Side-chain replacements in a minibinder against a Candidatus Kentron glycosyltransferase

The target was a glycosyltransferase, or possibly one domain of it, from an unclassified Candidatus Kentron. The site lay mostly on helices and extended to a loop near the C-terminus that carried two adjacent phenylalanines.

Target sequence: MTKSARNVCHTRILVFAKAPIPGMVKTRLIPTLGAQRAAELQTALIYHTLATTAQSGLKVELWCYPDGKHPLFLTCARKFAIVLRTQKGADLGARMYHAVKMALAAGPAILIGTDCPTLTAEELRETSMRLERGSDAVLGPALDGGYYLLGLNRIHPSLFEDISWGSNRVLAETRRRLRILDWQWRETPARRDVDRPGDLACLPSALAGVIDGFFGNHP

Starting binder sequence: MSKEREKEFKKLQKEVKKLIKKNKLSPEESAMVVSVALQASDEGKTAKEALKKVKELIKDILKLRQ

Structure prediction before any mutation:
Amino acid sequence: MTKSARNVCHTRILVFAKAPIPGMVKTRLIPTLGAQRAAELQTALIYHTLATTAQSGLKVELWCYPDGKHPLFLTCARKFAIVLRTQKGADLGARMYHAVKMALAAGPAILIGTDCPTLTAEELRETSMRLERGSDAVLGPALDGGYYLLGLNRIHPSLFEDISWGSNRVLAETRRRLRILDWQWRETPARRDVDRPGDLACLPSALAGVIDGFFGNHP
Amino acid sequence: MSKEREKEFKKLQKEVKKLIKKNKLSPEESAMVVSVALQASDEGKTAKEALKKVKELIKDILKLRQ
């Protein structure tokens, strides 16, 4: 019995991360946390996400913005033995399109950010299995109206063009475009992203401790 | 929470703070180290076990400085 080329390909995870530069990340949290603590939260989220992906057993690439030079990215590459890539494109959609298109040469791709700390290694493995068994896409709904996960077996520009990234309409528009393409897709459980002050109450305790002054009380 | 768990946590906190200061870790490096310590504690590990994981991470951080 001959396996299809798709059945012998290995799904890989593409982790998109912005360098945790104070003032440049988690900006909606800066009024609540300050620029330094918001960057510390970003750092912990990146590390936490990469630890989760390492537990999945899948190949992982870290797609860095603006590039891979930040010491955090270098530390993570060494710790997890993963490849660093630089995001390329004029906007988030173009950067995601480029990364997925590169990955599809070798097999299905699972694209995630670092803002969903409740994502599990088992969910990543289940997503990989669905893609390798023939689903065109897997979509992980975020409660804020975006998505935290996009798994793809194939690619089409319409999934990435003319989308108002950061809006509460991203998920609905992505579903609409999948229907127009007549692609078969599955969805994972809805999960909360960490973006706004109200999301801080839902942080896993390990991440909450990073911003709650594990080393002392606030001034 | 039991007094035993609280004592273990305070021991962990004290030792992690010492390691951060001793190795002059940046705020970002410290955030990584702290999240590792807290995750290990949440998994039920002792302070000794959590510190082992913390020290392994710090070793990796320091290797990049060379």

All structures and binding outcomes described here were computed, not measured.

The binder had 66 residues and three helices. Helix 1 rested against target Phe214 and Phe215, helix 2 ran across the site from target Gln36 to Ser205, and helix 3 met target Tyr47, Leu74, Thr75 and Arg78. Each candidate carried replacements in the binder and was compared with the design it came from, the best so far, here called the incumbent.

1. Arginine in place of Lys63, together with tyrosine in place of Leu64, was predicted to be damaging. On helix 3, Lys63 had sat near the like charge of target Arg78, while Leu64 lay against target Leu74, Thr75 and Arg78. The candidate could not be placed reliably on the target. Arginine preserved the charge conflict and tyrosine may have been too bulky, but their effects were not separated.

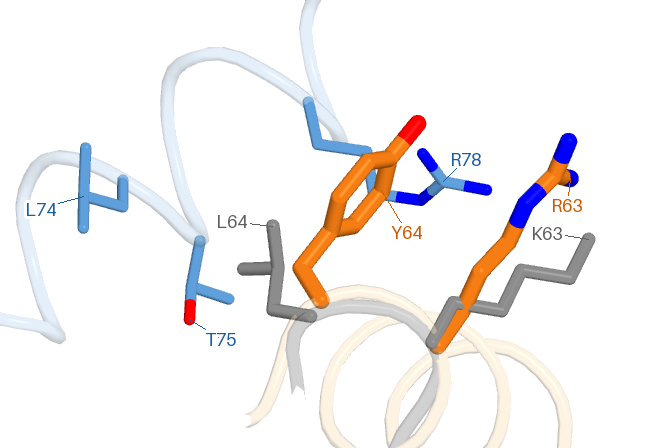
Arg63 and Tyr64 overlaid on the earlier pose near target Leu74, Thr75 and Arg78, with old side chains gray, new ones orange and target residues blue. These views use one predicted model apiece and draw its polar contacts as dashes; the text follows the consensus of the predictions, so the two can differ.

2. Asparagine in place of Lys55 was expected to help, and this candidate became the incumbent. Neither side chain at this helix 3 position made a consistent contact with the target, so the contacts did not explain the gain.

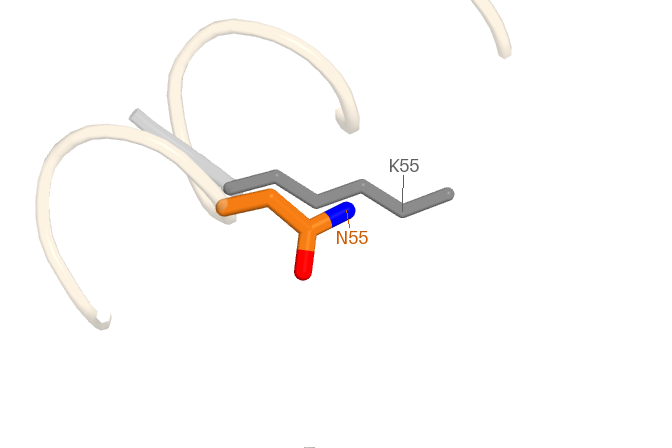
Asparagine in place of Lys55, with no target residue near enough to draw.

3. Methionine in place of Lys17 and lysine in place of Val36 were together predicted to be severely damaging. Lys17 on helix 1 had touched target Phe215, and Val36 on helix 2 had touched target Tyr47. No dependable binding arrangement remained. Pressing a charge against the tyrosine ring was a plausible cause, although the methionine could have contributed.

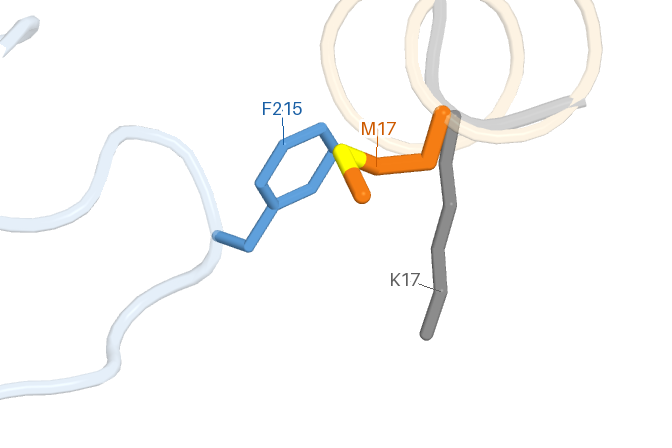
Methionine in place of Lys17, overlaid on the earlier pose beside target Phe215.

4. Arginine in place of Val34, with lysine in place of Ser35, was expected to hurt greatly. In the middle of helix 2, Val34 had nestled against target Val210 and Phe214, and Ser35 had grazed target Ala44, Tyr47, Ala206 and Val210. The binder's position became uncertain, probably because this largely nonpolar surface could not compensate for burying two long, charged side chains.

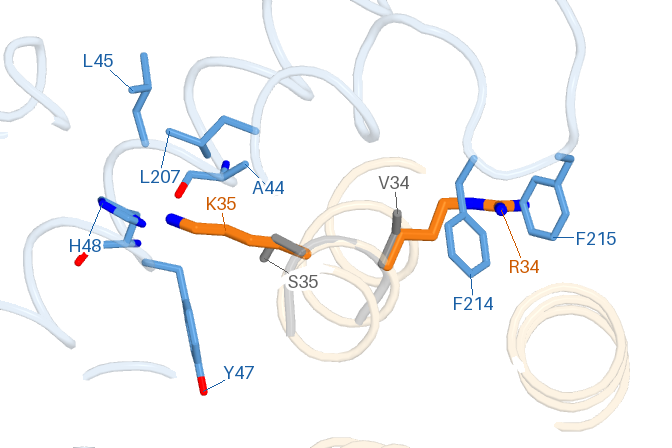
Arg34 and Lys35 overlaid on the earlier pose among target Ala44, Tyr47, His48, Leu207 and Phe214.

5. On its own, arginine in place of Met32 was predicted to be highly damaging. The methionine had reached from helix 2 to target Tyr47, Leu72 and Thr75, and with arginine the model found no convincing complex. Both side chains are long and flexible, which suggested that this patch needed methionine's nonpolar character.

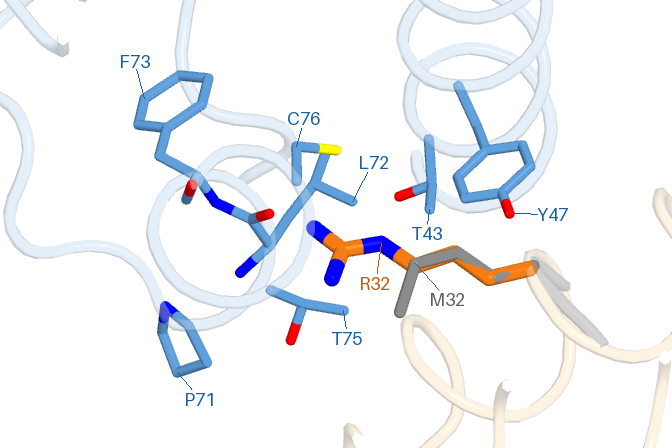
Arginine in place of Met32, overlaid on the earlier pose near target Tyr47, Leu72 and Thr75.

6. Arginine in place of Glu28 was expected to hurt badly. The glutamate, near the start of helix 2, had formed a hydrogen bond with target Gln36. A long, positively charged side chain may have fitted poorly there, but without a reliable pose the cause remained open.

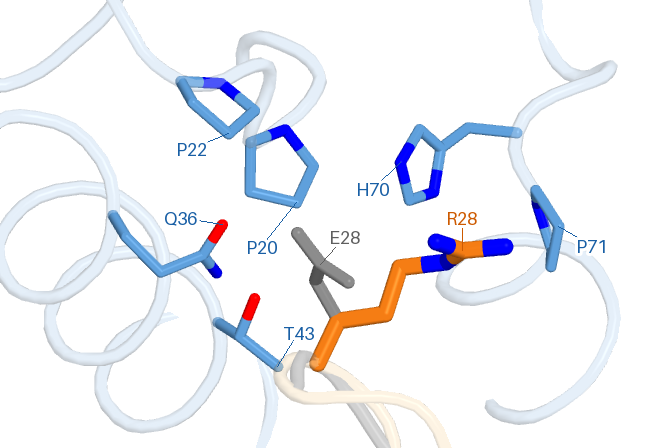
Arginine in place of Glu28, overlaid on the earlier pose near target Pro20, Gln36 and His70.

7. A candidate with serine in place of Glu28 and glycine in place of Leu57 was predicted to suffer severe damage. Glu28 had bonded to target Gln36 and Leu57 had leaned on target Tyr47, but the new residues could not be located with confidence. Glycine offers no side chain for packing and tends to destabilize helices, so it may have undermined helix 3, though its share of the loss was unknown.

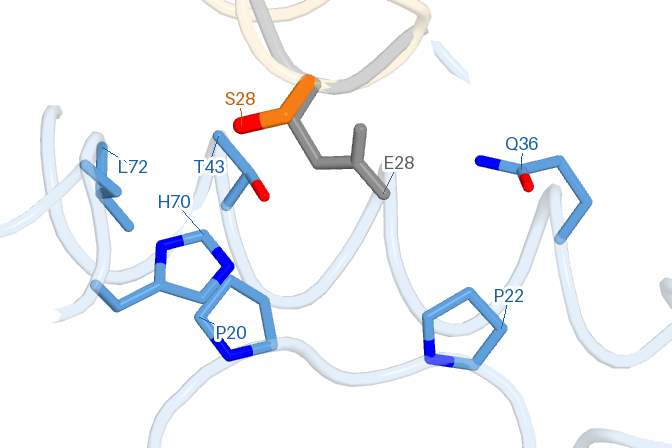
Serine in place of Glu28, overlaid on the earlier pose near target Pro20, Gln36 and Thr43.

8. Combining asparagine in place of Lys17 with proline in place of Asp60 was expected to hurt severely. The original residues had contacted target Phe215 and Arg78, respectively, and the candidate had no well-defined placement. Proline lacks the backbone amide hydrogen that helices rely on and could have distorted helix 3, while the shorter asparagine might have fallen short of the phenylalanine.

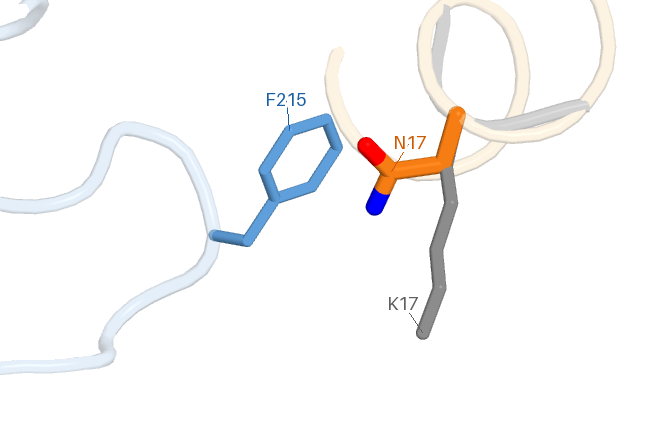
Asparagine in place of Lys17, overlaid on the earlier pose beside target Phe215.

9. Leucine in place of Gln13, paired with methionine in place of Lys17, was predicted to be very damaging. Gln13 had both packed against target Phe214 and hydrogen-bonded to its backbone, while Lys17 lay on target Phe215. Although nonpolar residues often suit aromatic neighbors, no credible pose emerged. Leucine's inability to make that hydrogen bond was one possible explanation.

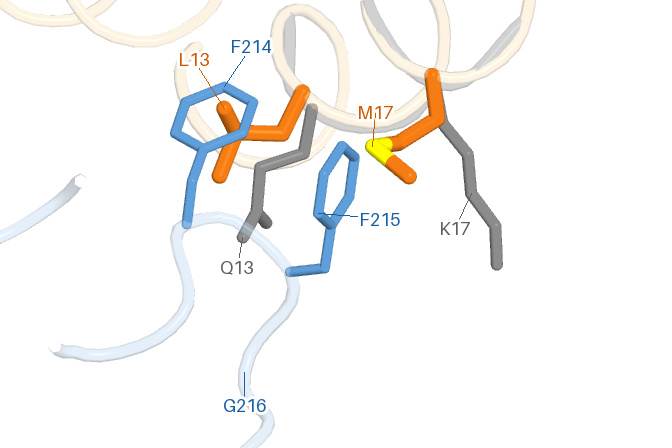
Leu13 and Met17 overlaid on the earlier pose beside target Phe214, Phe215 and Gly216.

10. Arginine in place of Leu57 was expected to hurt greatly. Leu57 had joined binder Met32 and Val36 in a hydrophobic cluster around target Tyr47, and the replacement left the docking unresolved. As at position 32, a charged group probably disrupted the packing around that ring.

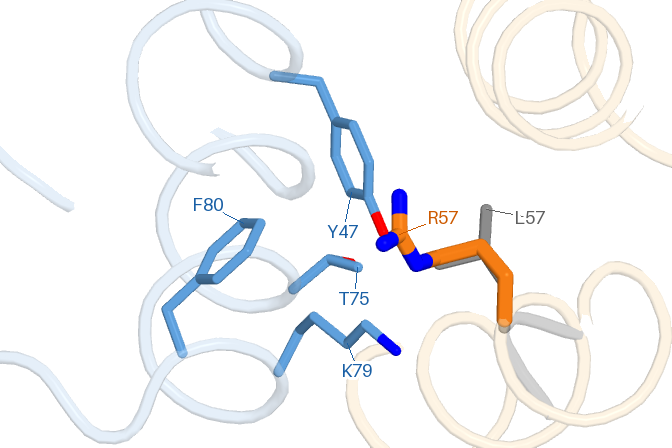
Arginine in place of Leu57, overlaid on the earlier pose near target Tyr47, Thr75 and Lys79.

11. Tryptophan in place of Val34 and asparagine in place of Asp42 were jointly predicted to be highly damaging. Val34 had fitted against target Val210 and Phe214, and Asp42 had hydrogen-bonded to target Ser205 and the backbone of Ala206. The complex was no longer modelled reliably. The large indole may have crowded the interface, the neutral amide may have weakened the hydrogen bonds, or both.

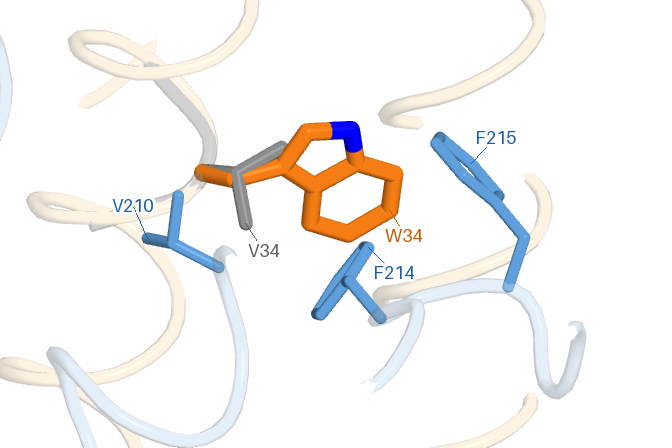
Tryptophan in place of Val34, overlaid on the earlier pose against target Val210, Phe214 and Phe215.

12. Tyrosine in place of Ser35 was predicted to be strongly advantageous and was carried forward. Where serine had only brushed the surface, tyrosine packed against target Ala44, Tyr47, His48, Ala206 and Leu207 and formed a hydrogen bond with His48. The ring apparently filled an underused space between target helices, while its hydroxyl suited the polar histidine.

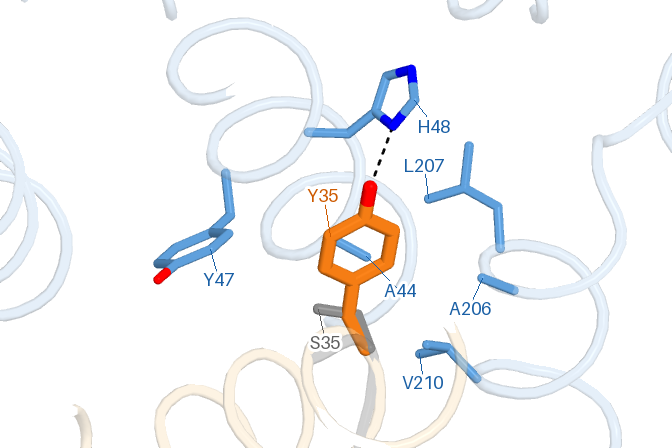
Tyrosine in place of Ser35, among target Ala44, Tyr47, His48, Ala206, Leu207 and Val210.

13. Leucine in place of Glu28, with valine in place of Leu64, was expected to help, and both entered the incumbent. Position 28 exchanged its hydrogen bond to target Gln36 for packing against target Pro20, Ala39 and Glu40. Val64 retained the contacts with target Leu74 and Thr75 and added Pro71, while binder Ala31 lost touch with target Thr43. The new packing seemed to outweigh the losses, but neither replacement could be credited alone.

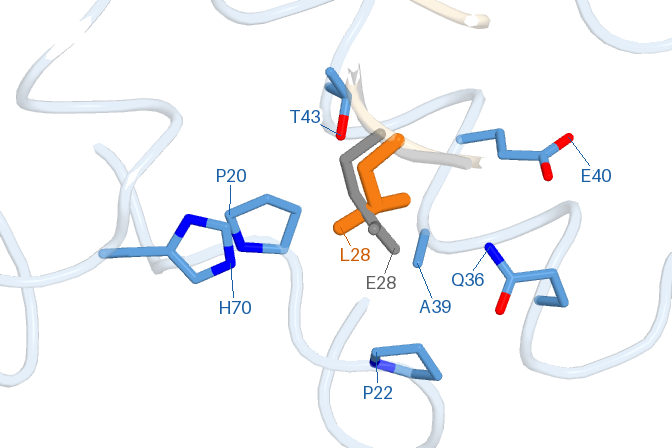
Leucine in place of Glu28, near target Pro20, Gln36, Ala39, Glu40 and Thr43.

14. Asparagine in place of Tyr35 was predicted to be severely damaging. The tyrosine had bridged target Ala44, Tyr47 and His48 on one side and Ala206 and Leu207 on the other, and without it the binder had no assured position. Asparagine can also form hydrogen bonds, so the ring's reach and nonpolar bulk were probably what it lacked.

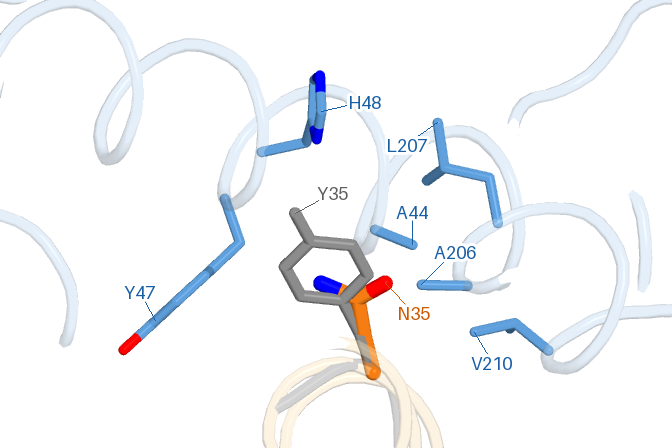
Asparagine in place of Tyr35, overlaid on the earlier pose near target Tyr47, His48 and Leu207.

15. Glutamine in place of Lys17 was predicted to be tolerated, with essentially no change, and the incumbent was retained. Glutamine lay against target Phe215 as lysine had. The contact therefore appeared to depend on the side chain's methylene groups more than on its charge.

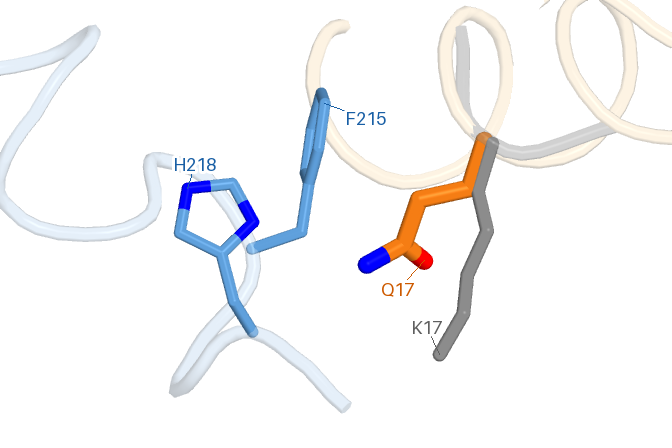
Glutamine in place of Lys17, beside target Phe215 and His218.

16. Together, lysine in place of Gln13 and alanine in place of Asp42 were expected to hurt badly. Gln13 had hydrogen-bonded to the backbone of target Phe214, and Asp42 to target Ser205 and the Ala206 backbone. No trustworthy pose was obtained. As in candidates 9 and 11, the result suggested that these polar anchors mattered, although neither was ever replaced alone.

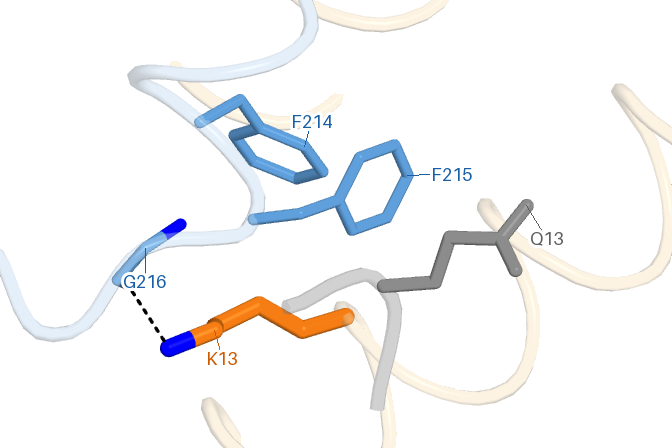
Lysine in place of Gln13, beside target Phe214, Phe215 and Gly216.

The best design was candidate 13, which differed from the start by Leu28, Tyr35, Asn55 and Val64. Together these replacements were predicted to be strongly advantageous, and the interface was modelled with confidence.

Final binder sequence: MSKEREKEFKKLQKEVKKLIKKNKLSPLESAMVVYVALQASDEGKTAKEALKKVNELIKDILKVRQ

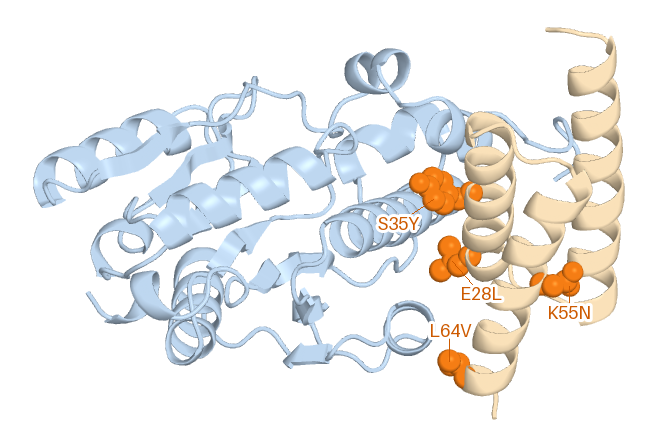
The final complex, with the target pale blue, the binder pale orange and the side chains that differ from the start as orange spheres.

The predictions favored a largely nonpolar interface centered on helix 2. The clearest preference was for tyrosine at binder position 35, filling the space beside target His48 and Leu207. Hydrophobic Met32, Val36 and Leu57 surrounded target Tyr47, and compact Val34 met target Val210, Phe214 and Phe215. At the edges, Leu28 and Val64 were favored as a pair, while Asn55 was favored without any steady contact. Gln13 and Asp42 appeared worth keeping for their hydrogen bonds, and position 17 accepted lysine or glutamine against target Phe215.

The predictions argued most directly against arginine at binder positions 28, 32 and 57, and against small polar residues at 35. Less certainly, because these replacements came in pairs, they also disfavored positive charges at 34 to 36, bulky aromatics at 34 or 64, and glycine or proline within helix 3.